# Tuning a nanobody against a CopG family regulator

The target is a CopG family transcriptional regulator.

Target sequence: MNRKIGIVGIIVAERNKNAPLVNQILSEHAEIILARMGIPQKETDTGFISLFVEGNTDRIGSLTGKLGMIKGVTVKSLLISEKEKK

Starting nanobody, numbered sequentially along the chain: QVQLQESGGGLVQAGGSLRLSCAASGSIGSIYEEDWDRQAPGKQRELVATIYSDGSTQYADSVKGRFTISRDNAKNTVYLQMNSLKPEDTAVYYCNALMEVSNGLYLQYWGQGTQVTVSS

Modelled complex:
């Protein structure tokens, strides 16, 4: 299994409309999410979410892929491979 | 430092009711949103209900009309009223909260979970 650790950044436009589905996807991937931070910007109805993630590539890809399919949601990640002990 | 503590779980017959509580303690900031999730054995964790700072709510289709999320700000406690319970509602229920820690920055905090078992 390819295990990764890193950061996922999420920009949620039209936050009032999109937050329920974003939250649903985050809950479905809770096992790979170590921490979540956020900054809501009510003036522009926009949310900024930062996640610290650790998990296999398939689960992280599922998270970012599903989020990225939402119109108005932008997702970027910075991931590194965890080295195996010999 | 913030701690969330769920309570109110237990064994109940189908058709019955339970009220779960999630009490927050510690250095509690402004709460932006609170959620209840659940996870049945062998199943993916799913979002059940959300309450936002403006009081608006959202529910999973599977619980809509049966479950109600509410908040008591004076007690820093969120409730999940679960009516017309079904065996399919059997799960560990987790609360979480997105709380302000500095200048509009919010962190997510989780509870440890409480078991709900619905017998047929």
């Amino acid at each position: 299994m390819n295990r990764k650790i890193g950061i996922v950044g999420i920009i949620v436009a039209e936050r009032n409309k999109n937050a329920p589905l974003v939250n649903q996807i985050l809950s479905e991937h809770a096992e790979i999410i170590l921490a979540r931070m956020g900054i809501p910007q009510k003036e522009t109805d926009t949310g900024f979410i930062s996640l610290f993630v650790e998990g296999n590539t398939d689960r992280i890809g599922s998270l970012t892929g599903k989020l990225g399919m939402i119109k108005g949601v932008t997702v970027k990640s910075l991931l590194i491979s965890e080295k195996e002990k010999k | 430092q913030v701690q969330l503590q769920e309570s109110g779980g237990g064994l109940v017959q189908a058709g019955g009711s339970l009220r779960l509580s999630c009490a927050a303690s510690g250095s509690i900031g402004s709460i932006y949103e609170e959620d209840w999730d659940r996870q049945a054995p062998g199943k993916q964790r799913e979002l059940v209900a959300t309450i936002y700072s403006d009081g608006s709510t959202q529910y999973a289709d599977s619980v809509k009309g049966r479950f109600t999320i509410s908040r008591d700000n004076a007690k820093n406690t969120v409730y999940l009223q679960m009516n017309s319970l079904k065996p399919e509602d059997t799960a560990v229920y987790y609360c979480n909260a997105l709380m302000e820690v500095s200048n509009g920055l919010y962190l997510q905090y989780w509870g440890q979970g409480t078991q709900v078992t619905v017998s047929s």

Every structure here is computed, and every change in binding is a model's prediction for that interface, not a measurement.

## 1. Y32→I + G104→A

This mutant is predicted to bind far worse than the starting sequence. The nanobody's Y32, in CDR1, hydrogen-bonds to target R15 and rests against P40, while its G104, in CDR3, skims target G38, I39 and P40. After the swaps, the model finds no convincing placement, so either could be responsible.

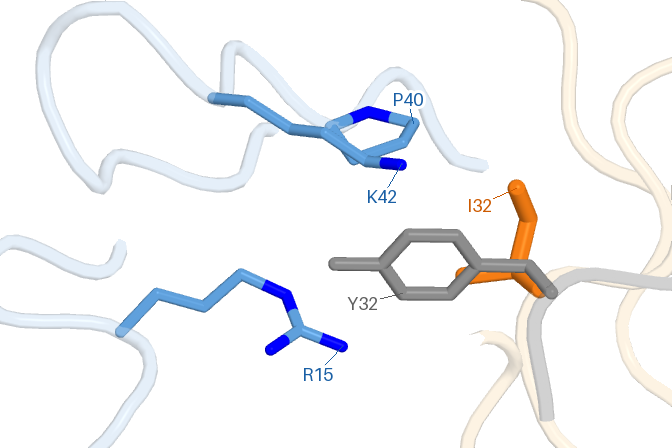
Y32→I laid onto the parent's pose near target R15, P40 and K42, with the old side chain gray, the new one orange and target residues blue. These views use one predicted model apiece and draw its polar contacts as dashes; only those that persist from model to model count as bonds in the text.

## 2. Y32→G + Y106→K

The model makes this pair much less likely to bind. In CDR3, Y106 normally lies against target P40 and forms a backbone hydrogen bond with G38. Removing both rings may strip away the cover around P40, though the new pose is too uncertain to tell.

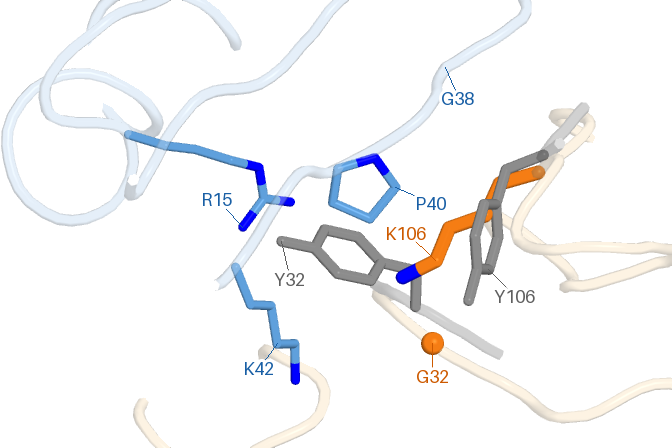
Y32→G + Y106→K, with target R15, G38, P40 and K42.

## 3. S53→D

This single swap is predicted to strengthen binding greatly. The CDR2 serine has no consistent partner, but aspartate forms a salt bridge with target K42, and the nanobody's Y32 now leans on that lysine too. Placing a negative charge beside a positive one probably explains the gain. The mutant becomes the parent sequence.

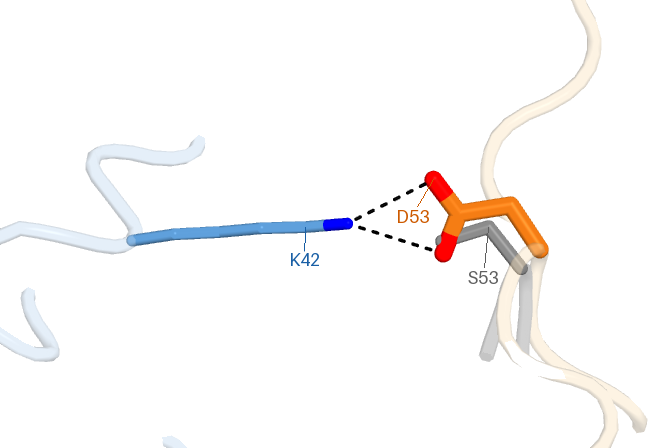
S53→D, with target K42.

## 4. L98→I + G104→A

Predicted binding falls far below the parent's, and no reliable pose emerges. L98, in CDR3, normally sits against target R36. Isoleucine branches closer to the backbone and alanine restricts a flexible glycine position, so either might distort the loop.

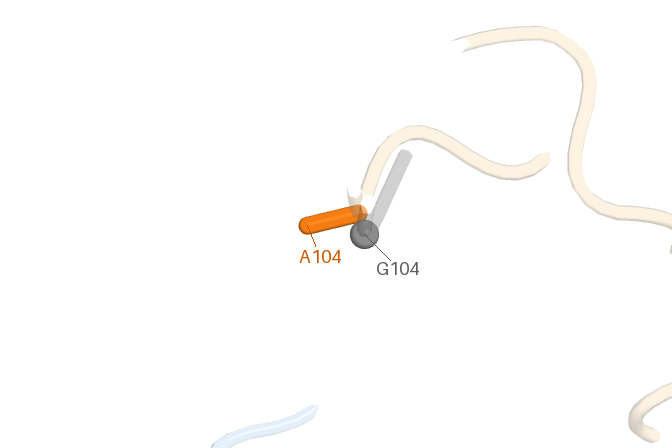
G104→A, with no target residue close enough to draw.

## 5. Y52→F + G104→T

By the model, this mutant is far less likely to bind. Y52, in CDR2, hydrogen-bonds to target N23, and phenylalanine lacks its hydroxyl. Threonine also adds bulk where CDR3 brushes the target. With no dependable pose, the effects cannot be separated.

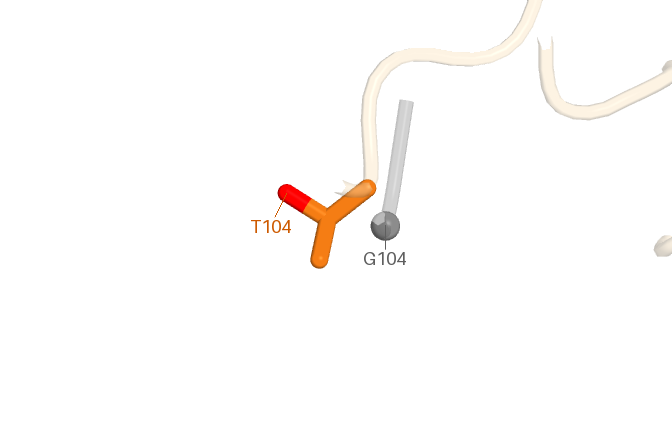
G104→T, with no target residue close enough to draw.

## 6. Y32→F + L98→I

These conservative swaps are predicted to weaken binding sharply. F32 still touches target R15, P40 and K42 but loses the hydrogen bond to R15. I98 only grazes target R36, and the nanobody's L105 loses contact with I39. The missing hydroxyl, a looser CDR3 or both could be the cause.

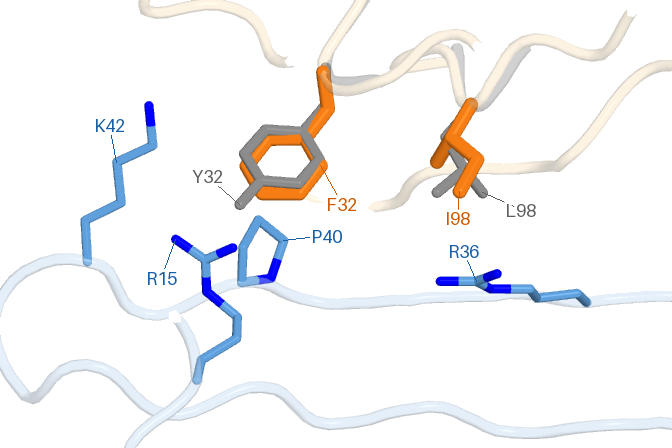
Y32→F + L98→I, with target R15, R36, P40 and K42.

## 7. Y32→Q + Y52→T

The prediction is for much worse binding, with no trustworthy placement. Both replacements can form hydrogen bonds, but they may not reach target R15 and N23 as the tyrosines do, and neither offers a ring.

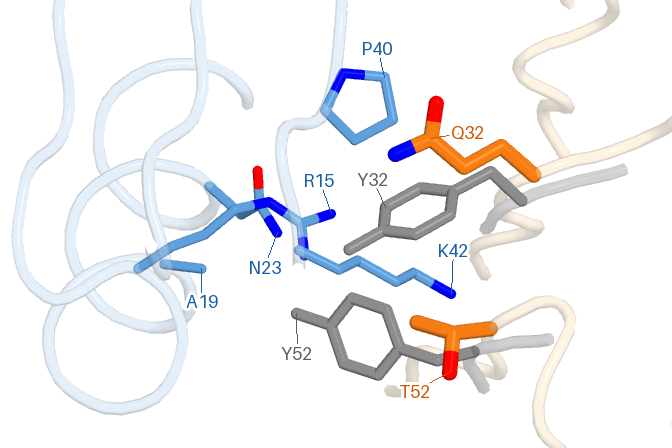
Y32→Q + Y52→T, with target R15, A19, N23, P40 and K42.

## 8. Y32→Q + L107→E

Modelled binding weakens severely. Besides losing the ring at 32, this mutant puts a charge where CDR3's L107 meets target M37. Glutamate seems a poor partner for that greasy side chain, but the model cannot settle on a pose.

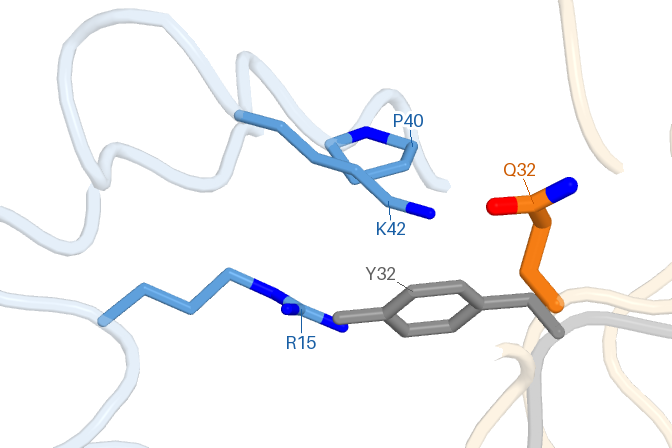
Y32→Q, with target R15, P40 and K42.

## 9. Y52→D

On its own, this swap makes the nanobody far less likely to bind, by the model. The hydrogen bond to target N23 disappears, and D52 finds no lasting contact. Aspartate is probably too short, and its charge has no evident partner here.

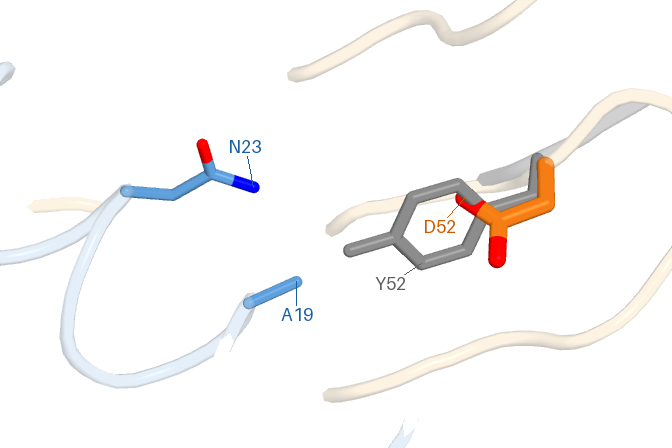
Y52→D, with target A19 and N23.

## 10. Y32→Q + Y52→S

Here, too, the nanobody is predicted to bind much worse. Serine keeps a hydroxyl at 52 but holds it near the backbone, probably out of reach of target N23. Y32's ring is also gone, and the pose is unresolved.

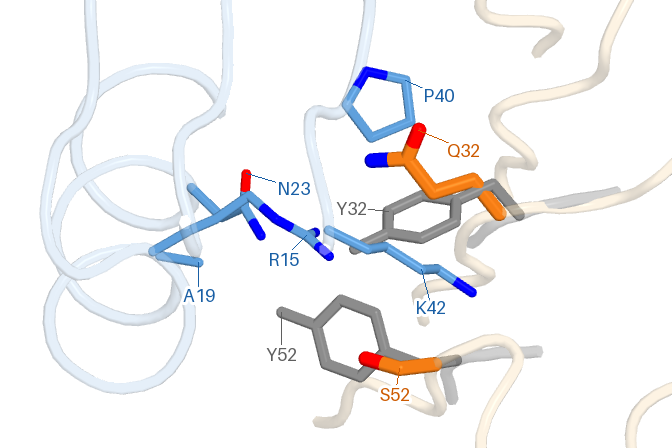
Y32→Q + Y52→S, with target R15, A19, N23, P40 and K42.

## 11. L98→G + G104→I

A large loss of binding is predicted. One swap removes the side chain lying against target R36, and the other puts a bulky one beside G38 through P40. Either might reshape CDR3, but the model gives no firm placement.

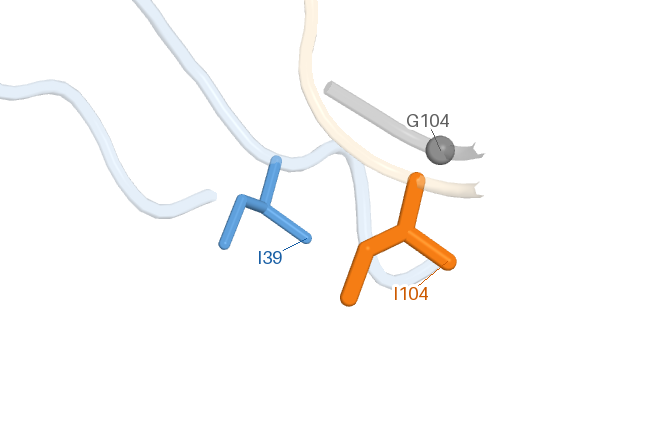
G104→I, with target I39.

## 12. Y32→L + Y52→S

This pair is predicted to bind worse, though by less than the earlier losses. L32 keeps contact with target P40 while losing R15 and K42, and S52 no longer engages N23. The previous serine mutant differs only in having glutamine at 32, which suggests that a hydrophobic side chain suits the proline better.

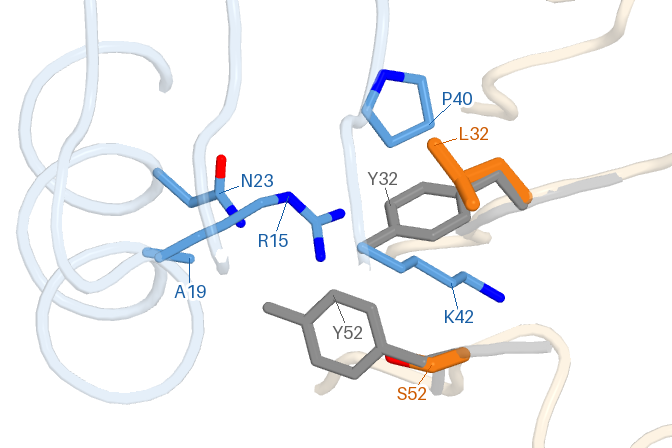
Y32→L + Y52→S, with target R15, A19, N23, P40 and K42.

## 13. E33→Q + Q58→F

Together, these swaps are predicted to strengthen binding. In CDR1, Q33 keeps glutamate's hydrogen bond to target N23 while shedding the charge. In CDR2, F58 retains the contact with target P20 and extends it to Q24, plausibly because a flat ring covers more of the helix. Either swap could supply the gain, and both enter the parent sequence.

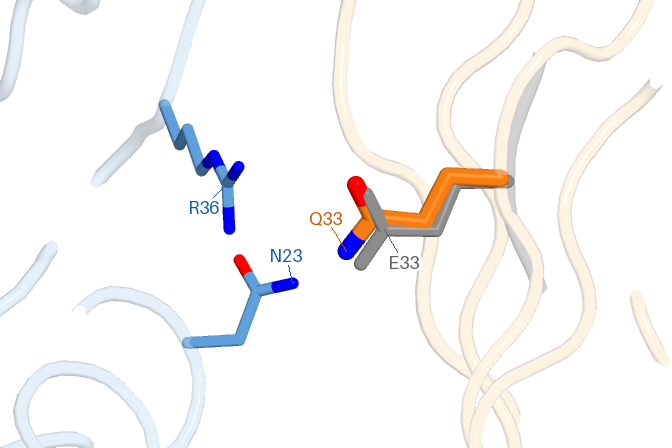
E33→Q, with target N23 and R36.

## 14. L98→M + V101→I

This mutant is more likely to bind, by the model. M98 keeps leucine's contact with target R36 and also reaches M37, which I101 now brushes where valine had no regular contact. Slightly longer hydrophobic side chains may fit CDR3 more snugly against this strand. Both swaps are carried forward, with their separate contributions unknown.

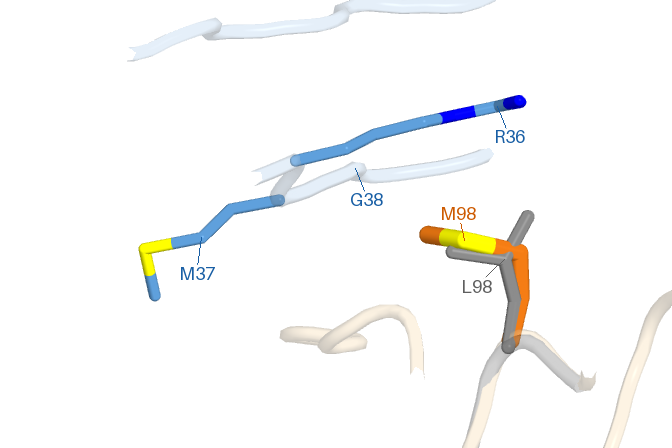
L98→M, with target R36, M37 and G38.

## 15. Y52→P + Y106→K

Predicted binding drops steeply. K106 preserves the backbone bond to target G38 and touches G38 and P40, but P52 loses the bond to N23. The nanobody's Q33 also lets go of N23, and its M98 loses M37. Y32's bond to target R15, absent in the current parent, returns. Disruption around N23 is a plausible cause, although the lysine may contribute.

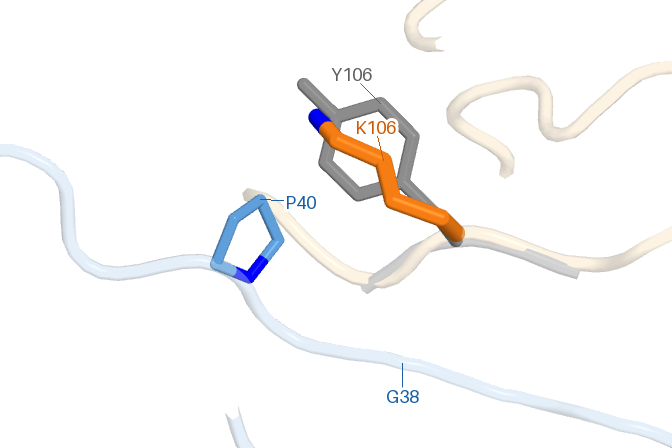
Y106→K, with target G38 and P40.

## 16. F58→Q + L105→M

The model sees essentially no change in binding, so the parent sequence stays. Q58 gives up target Q24 but still touches P20, and it hydrogen-bonds to N23 and the P20 backbone. M105 meets target M37 and I39 just as leucine does. Polar contacts may make up for the lost ring.

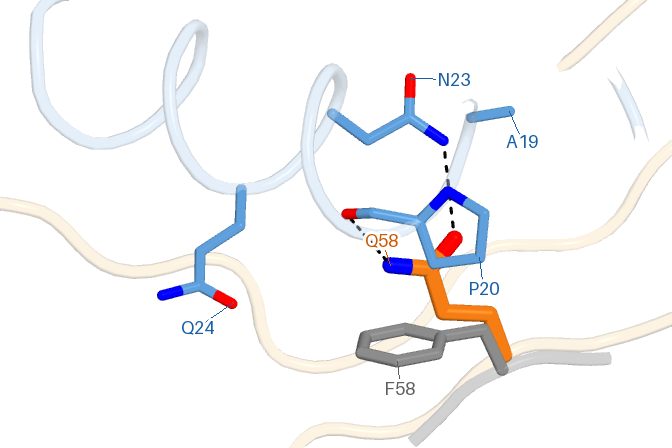
F58→Q, with target A19, P20, N23 and Q24.

## What this target wants

The best design carries E33→Q + S53→D + Q58→F + L98→M + V101→I. It has a confidently modelled interface and is predicted to bind far better than the start.

Final sequence: QVQLQESGGGLVQAGGSLRLSCAASGSIGSIYQEDWDRQAPGKQRELVATIYDDGSTFYADSVKGRFTISRDNAKNTVYLQMNSLKPEDTAVYYCNAMMEISNGLYLQYWGQGTQVTVSS

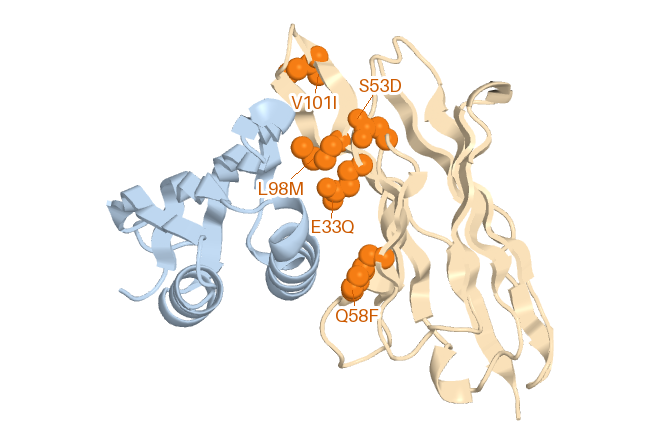
The final complex, with the target pale blue, the nanobody pale orange and the side chains changed from the start as orange spheres.

The predictions most clearly favor two features of CDR2, each tested alone: aspartate at 53 to pair with target K42, and tyrosine at 52 to reach target N23. The nanobody's Q33 also bonds to N23, while position 58 meets target P20 with either a ring or an amide. From the framework, D37 bonds to target S27, R45 touches A30 and L47 lies against N23 and Q24, though these were never varied.

Along the target strand from R36 to P40, the model favors backbone hydrogen bonds backed by hydrophobic contact. The nanobody's Y106 and Q108 pair with target G38 and R36, M98 covers R36 and M37, and leucine or methionine at 105 covers M37 and I39. Y32 adds a ring against target R15 and P40.

The predictions argue against replacing the nanobody's Y52. They also caution against replacing Y32 or G104, putting isoleucine or glycine at 98, or adding charge at 106 or 107, although each of those swaps was only ever tested alongside another.